Fitting a nanobody to an archaeal DUF488 protein

How can a binder grip a surface where positive and negative charges crowd together? Such side chains are comfortable in water, and covering them is costly unless the binder supplies partners in return. That was the problem posed by this site on a DUF488 domain-containing protein from Archaea. Any effect on binding described here was computed, as was every structure, and none was measured.

The target sequence, possibly one domain of a larger protein: MKKRIFLSFMTLFTRCILSSRDLRDGLRISVMSRHTLEDGITPDPRIHHTLYDEWNRVLSAPAKFVGAYYRKEIDWKLFEKSYLEYLKEPVIAYHVENIARIAFSLPITLLCIEEKADRCHRRLLAEECQWHMPGLEVIHR

The starting nanobody: EVQLVESGGGLVQAGESLRLSCAASGSIDGINYMGWYRQPPGKQREGVAAIYSSGRLRYAESVKGRFAISKANAKNTVYLQMNSLRPEDTAVYYCKVNTEDAAYWGQGTQVTVSS

Residues are numbered sequentially along each chain, without an antibody numbering scheme. The target offered charged helical faces, with loops and a strand alongside. At the outset, the binder's CDR2 loop reached the helices: Arg56 formed salt bridges with target Glu80 and Glu127, Arg58 paired with Glu128, and Tyr52 rested against Glu127. Binder Tyr33, in CDR1, lay against target Gln130. CDR3 made hydrogen bonds along the target's Pro134 to Glu137 stretch, while framework Tyr37 and Trp105 leaned on that proline. Each trial edited the current lead, initially this design, and was compared with it.

Trial 1. Y52S, E100T and D101S together scored below the starting design, which remained the current lead. Binder Tyr52 had rested on target Glu127, while Glu100 and Asp101 in CDR3 had only grazed the strand around target Ile139. The variant could not be placed reliably on the target. Losing the broad tyrosine ring was a plausible cause, but the effects of the edits could not be separated.

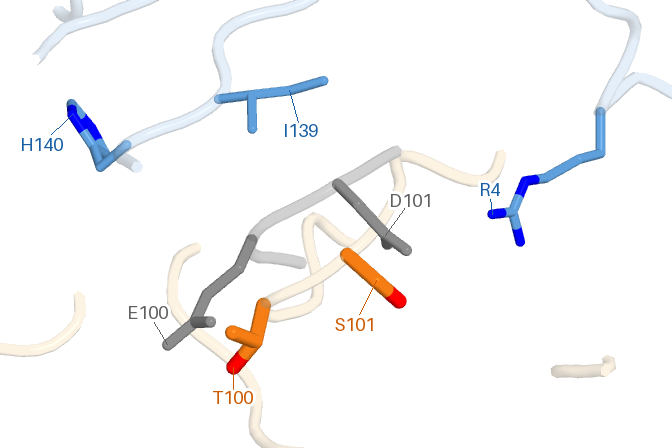
D101S and E100T, laid onto the earlier design's pose near target Arg4, Ile139 and His140, with old side chains gray, new ones orange and target residues blue. Each close-up shows one of several predicted models, with close polar atoms joined by dashes; only those that persist from model to model count as bonds in the text.

Trial 2. N32Y in CDR1 and S53L in CDR2 scored above the current lead, and both were carried forward. Neither original residue had kept a steady hold on the target. Now Tyr32 lay against target Asp118, Arg123 and His140, and Leu53 against Asp118 and Arg123. Even charged side chains have carbon-rich stems or flat faces that a ring or leucine can cover, which may explain the pair's gain. Binder Ser54 also acquired a hydrogen bond to target Glu80, and binder Glu100 a backbone-to-backbone bond with His140.

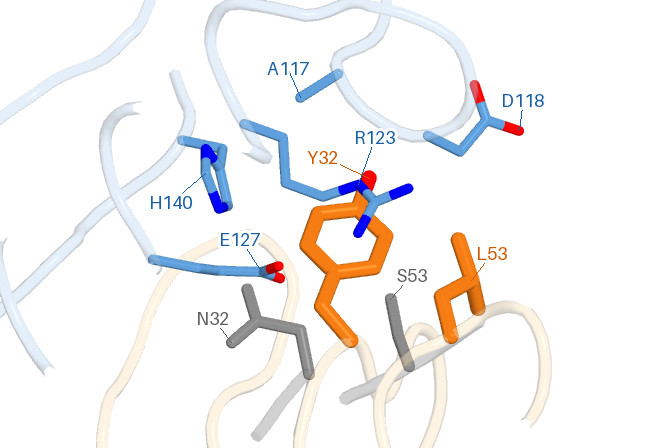
N32Y and S53L with target Asp118, Arg123 and His140.

Trial 3. Y33W scored above the current lead and was kept. In the current lead, this CDR1 tyrosine no longer had a stable target contact, whereas the tryptophan settled against target Glu127. Its larger ring system probably bridged a gap to the helix that tyrosine had left open.

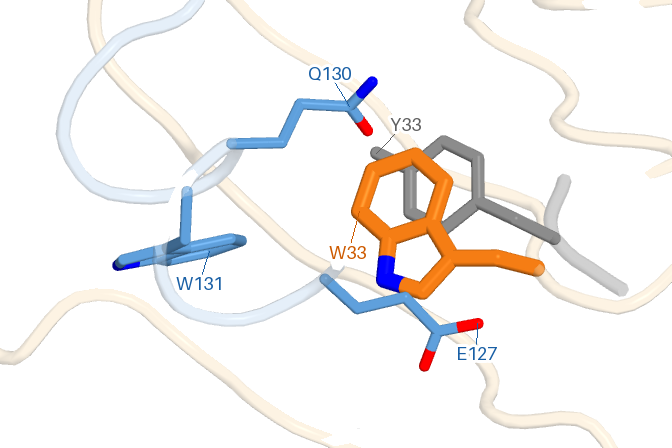
Y33W with target Glu127, Gln130 and Trp131.

Trial 4. With L53Y, the design scored far below the current lead, and the edit was dropped. Binder Leu53 had fitted against target Asp118 and Arg123, but with tyrosine there the prediction gave no dependable arrangement of the complex. A long, rigid ring tipped with a hydroxyl may have been too much for a space that suited leucine.

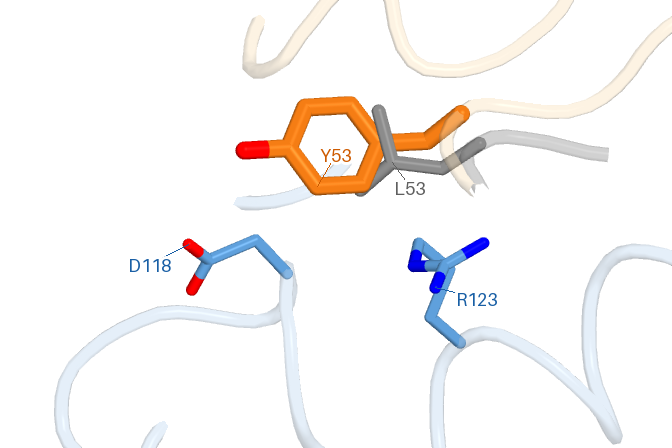
L53Y with target Asp118 and Arg123.

Trial 5. S54E scored far above the current lead and took its place. Binder Ser54 had hydrogen-bonded to target Glu80. Glutamate gave up that bond but formed a salt bridge with target Arg119, while its backbone bonded to Lys77. The likely benefit was a negative charge on a side chain long enough to reach the arginine. Elsewhere, binder Tyr32 and Trp33 gained hydrogen bonds to target Asp118 and Gln130 respectively, and binder Arg56 drew against Glu80, although binder Lys96 lost its bond to the Leu136 backbone.

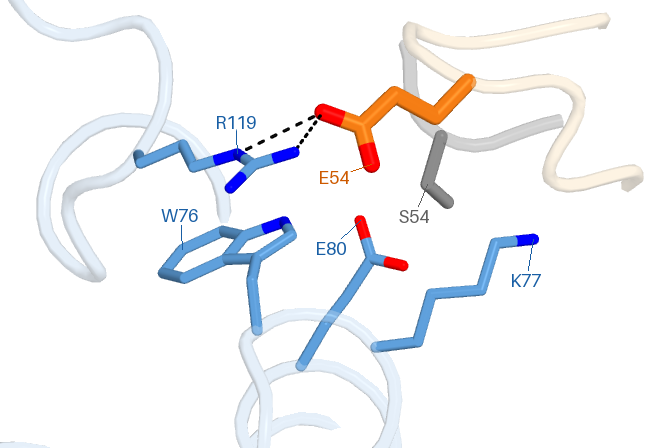
S54E with target Trp76, Lys77, Glu80 and Arg119.

Trial 6. A50S, R56I and R58K, all in CDR2, scored far below the current lead and were discarded. Binder Ala50 had only brushed target Trp131, and Arg58 had lain against that ring while pairing with Glu128. Arg56 had bridged target Glu80 and Glu127 and covered Leu84. No trustworthy pose emerged for the variant. Lysine preserved a positive charge but isoleucine did not, making R56I the main suspect, though it was not tested alone.

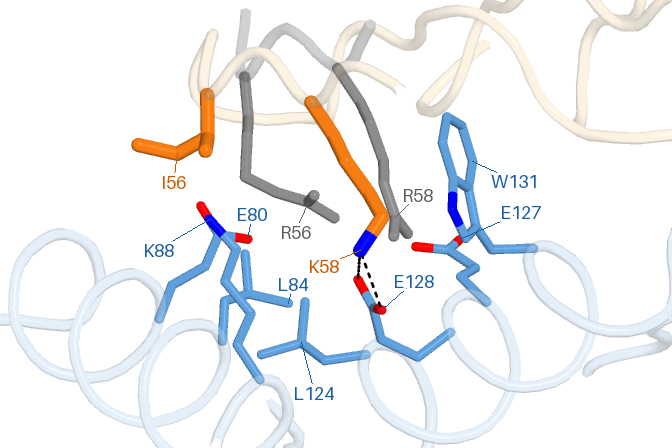
R56I and R58K with target Glu80, Leu84, Glu127, Glu128 and Trp131.

Trial 7. The pair L53P and D101Y scored far below the current lead and went no further. Binder Leu53 had covered target Asp118 and Arg123, whereas Asp101 had hardly reached Ile139 and His140. The variant's position on the target was uncertain. Proline shortens the side chain and constrains the backbone, so it may have distorted CDR2, but the added bulk in CDR3 could also have contributed.

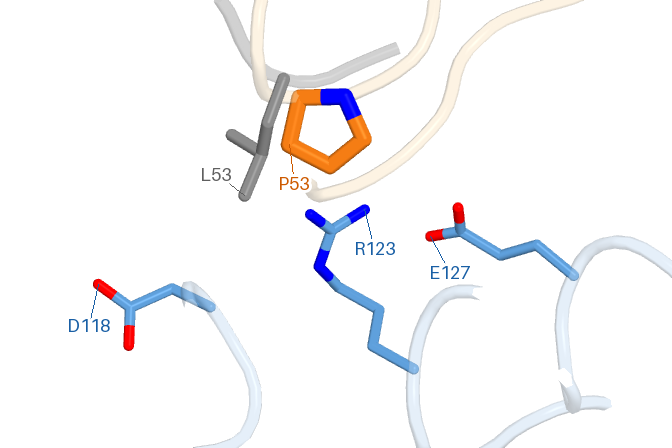
L53P with target Asp118, Arg123 and Glu127.

Trial 8. Y32L, R56I and Y59I scored far below the current lead, so none was retained. Binder Leu32 kept contact with target Arg123 but lost the tyrosine's contacts with Asp118 and His140. Ile56 lay against target Lys81 and Leu84 without the arginine's salt bridges, and binder position 59 stayed marginal. Binder Tyr52 picked up target Leu84 and Leu124, but hydrogen bonds to Gln130 and the Val138 backbone disappeared. The new nonpolar contacts apparently did not make up for what was lost.

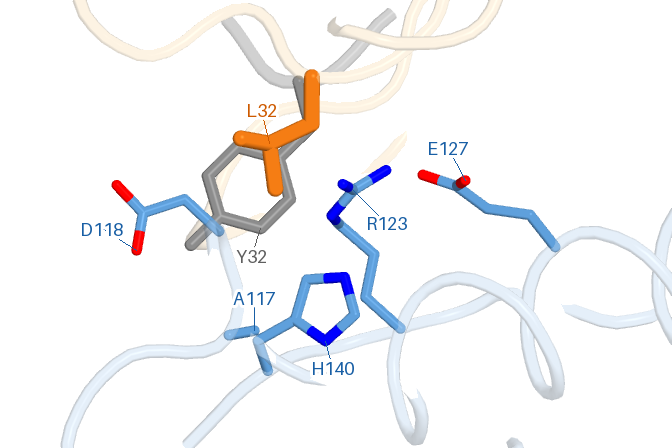
Y32L with target Asp118, Arg123 and His140.

Trial 9. Y32F scored about level with the current lead, and tyrosine stayed. Phenylalanine still lay against target Arg123 and His140 but no longer engaged Asp118. Binder Asn98 also lost its hydrogen bond to the target's Val138 backbone. Because this edit removed only a hydroxyl, it suggested that the tyrosine's bond to Asp118 added little and that the ring did the useful work.

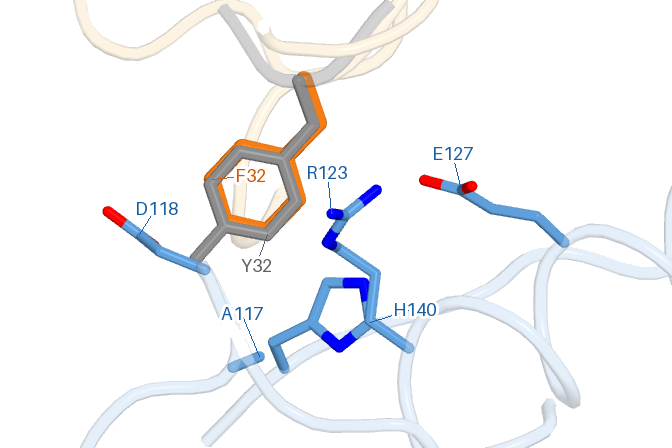
Y32F with target Asp118, Arg123 and His140.

Trial 10. Combining L53F with Y59N gave a design that scored below the current lead and was set aside. Binder Phe53 touched target Asp118 and Arg123 as leucine had, and position 59 still only skimmed Trp131. The losses lay elsewhere: binder Trp33 let go of target Glu127 and Gln130, and binder Asn98 of the Val138 backbone. The bulkier ring may have shifted the neighboring loops, though Y59N could not be excluded.

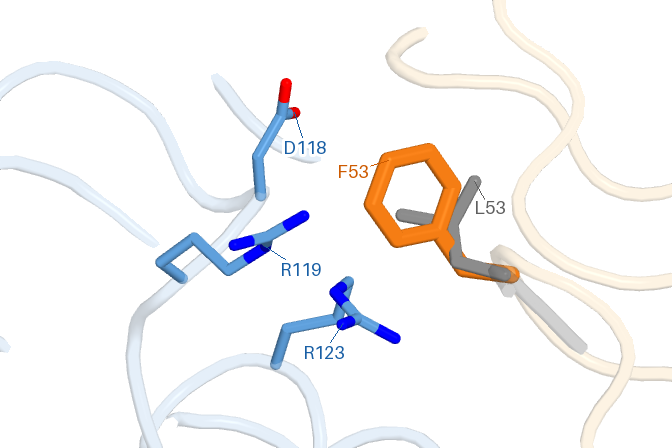
L53F with target Asp118, Arg119 and Arg123.

Trial 11. Y52A with R56V scored far below the current lead, and neither edit was kept. Both original CDR2 residues had engaged target Glu127, the tyrosine with its ring and the arginine with its charge, and the arginine had also paired with Glu80. The variant found no convincing placement. Small nonpolar side chains presumably left this acidic surface without enough cover or a charge partner.

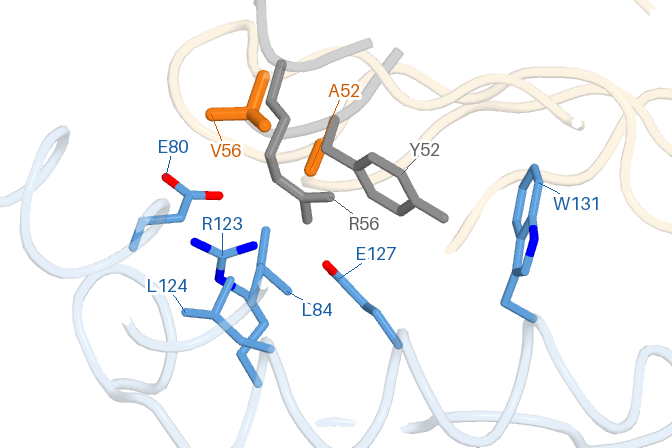
R56V and Y52A with target Glu80, Leu84 and Glu127.

Trial 12. Y32I, N98V and E100L scored far below the current lead, which stood. Binder Ile32 retained only a glancing contact with target His140, and Val98 lost the asparagine's bond to the Val138 backbone. Leu100 kept the backbone bond with His140 but could not reproduce the glutamate's salt bridge to target Lys116. Binder Tyr37, Lys96 and Trp105 gained contacts around target Gln130 and Pro134, evidently too little to compensate. As in trial 8, losing the ring at position 32 was a plausible but unisolated cause.

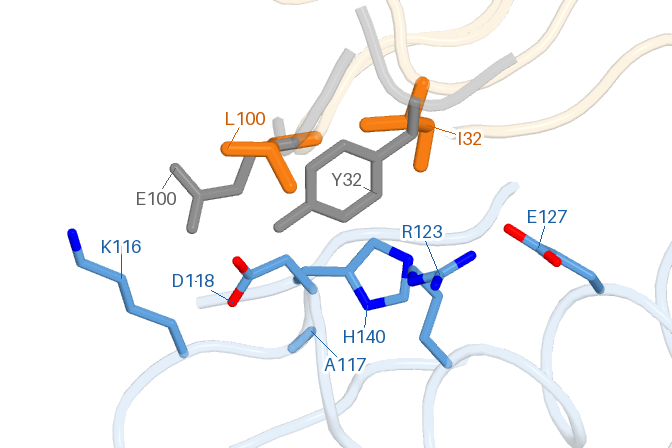
E100L and Y32I with target Lys116, Asp118, Arg123 and His140.

Trial 13. R58K alone scored much the same as the current lead and was not adopted at this point. The binder's lysine, like the arginine, paired with target Glu128 and lay against Trp131. Target Gln130 exchanged its hydrogen bond from binder Trp33 for one from Tyr37. Either long, positive side chain seemed to serve, which made R58K an unlikely explanation for trial 6.

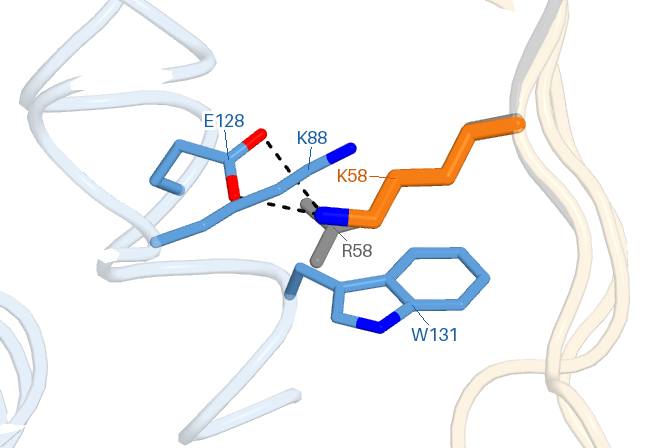
R58K with target Lys88, Glu128 and Trp131.

Trial 14. W33S, R58K and E100S together scored above the current lead, and all were carried forward. Binder Ser33 gave up the tryptophan's contacts with target Glu127 and Gln130, while Lys58 preserved those with Glu128 and Trp131. Ser100 kept the backbone bond with target His140 but lost the packing against it and the salt bridge to Lys116. Binder Lys96 gained a bond to the target's Pro134 backbone, and Asn98 lost its bond to Val138. These contacts did not explain the improvement. Since R58K alone had been neutral, one or both serines probably mattered.

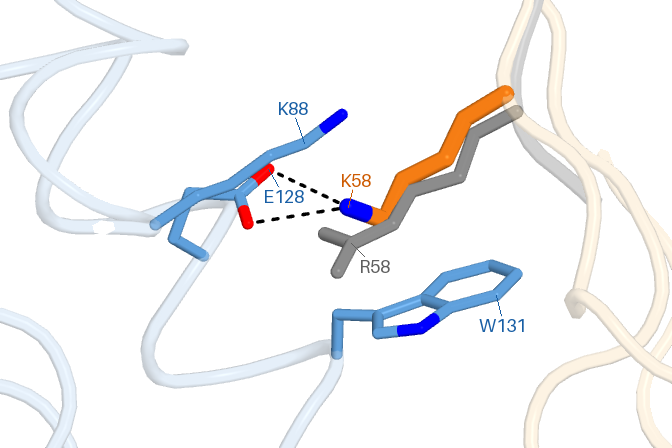
R58K with target Lys88, Glu128 and Trp131.

Trial 15. R56H scored below the current lead, so arginine remained. The histidine still touched target Leu84 but lost the salt bridges to Glu80 and Glu127. It is shorter than arginine and mostly uncharged at neutral pH. This single edit suggested that binder Arg56 earned its place through reach and charge, despite lying close to the target's own positive Arg123.

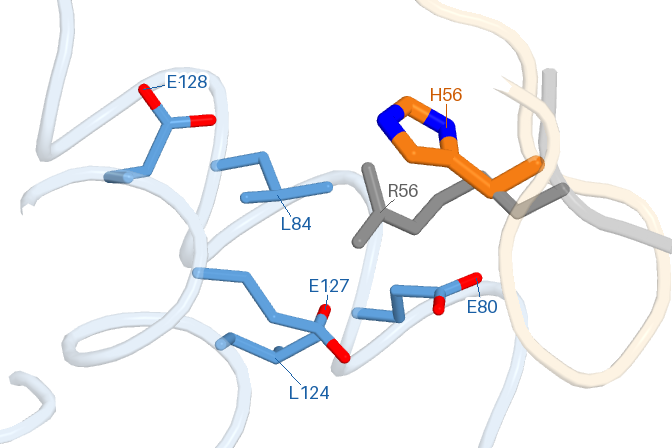
R56H with target Glu80, Leu84 and Glu127.

Trial 16. N98F scored neither clearly above nor below the current lead and was left out. Binder Asn98, in CDR3, had been hydrogen-bonding to target Gln130. Phenylalanine instead spread across Gln130, Glu137 and Val138, while binder Tyr37 supplied a bond to Gln130. Broader packing and a replacement partner seem to have roughly balanced the loss.

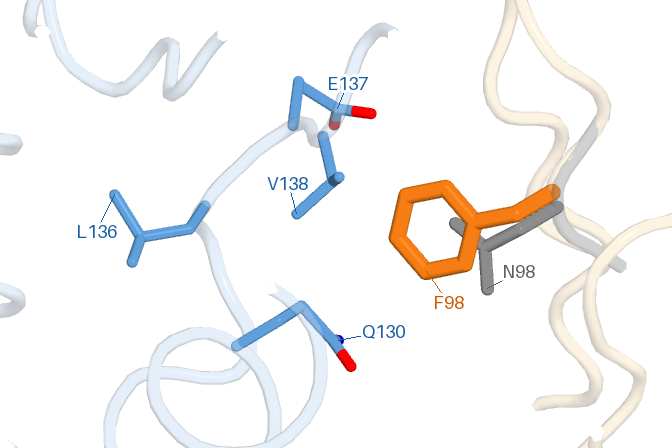
N98F with target Gln130, Glu137 and Val138.

Trial 17. L53D, S100I and A102K scored far below the current lead and were rejected. Binder Leu53 had lain against target Asp118 and Arg123, Ser100 had bonded to the His140 backbone, and Ala102 had scarcely met Glu137. The variant could not be docked with any certainty. Aspartate would have replaced nonpolar cover with a negative charge beside Asp118, a plausible penalty, although the CDR3 edits may have shared responsibility.

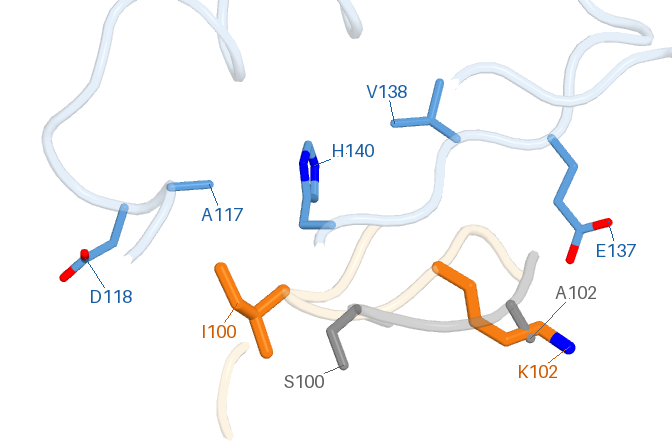
S100I and A102K with target Asp118, Glu137, Val138 and His140.

Trial 18. S100T scored on a par with the current lead, and serine was retained. Threonine preserved the backbone bond with target His140 and added some packing against it. Nearby contacts reshuffled: binder Lys96 moved from the target's Pro134 backbone to Gln130, Asn98 released Gln130, Ala103 bonded to Glu137, and Tyr37 met Trp131. The extra methyl group seemed to make little net difference at a position that bonded through its main chain.

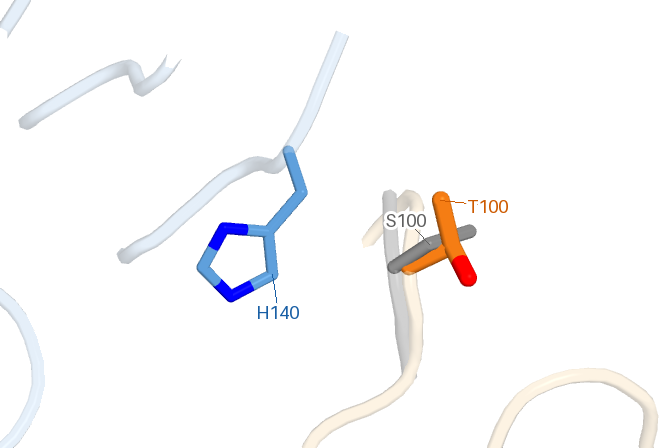
S100T with target His140.

The best design overall came from trial 14. It differed from the start by N32Y, Y33S, S53L, S54E, R58K and E100S, scored far above it in predicted binding, and had a confidently modelled interface.

Its sequence: EVQLVESGGGLVQAGESLRLSCAASGSIDGIYSMGWYRQPPGKQREGVAAIYLEGRLKYAESVKGRFAISKANAKNTVYLQMNSLRPEDTAVYYCKVNTSDAAYWGQGTQVTVSS

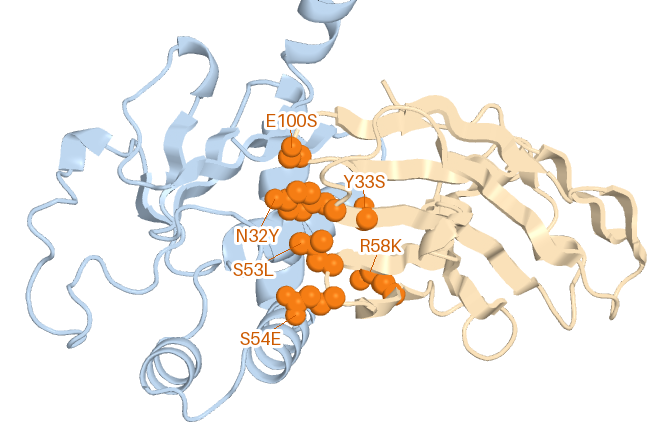
The whole final complex, with the target pale blue, the binder pale orange and side chains that differ from the start as orange spheres.

What, then, did this target want from a binder? The predictions favored well-placed charges in CDR2: glutamate at position 54 for target Arg119, arginine at 56 for Glu80 and Glu127, and lysine or arginine at 58 for Glu128 and Trp131. Beside these they favored an aromatic ring at binder position 32 against target Arg123 and His140, and leucine at 53 over Asp118 and Arg123. Binder Tyr52 stayed against target Glu127, though it was never edited alone.

On the other side of the modelled interface, binder Tyr37, Trp105 and Lys96 held target Pro134, and the backbone at binder position 100 bonded to His140. There was more freedom here, with serine or threonine acceptable at 100 and asparagine or phenylalanine at 98. Position 33 did not need a target contact in the final combination.

The predictions argued most directly against tyrosine at binder position 53 and histidine at 56. With less certainty, because the edits came in groups, they disfavored phenylalanine, proline or aspartate at 53, aliphatic residues at 32 or 56, and small residues at 52.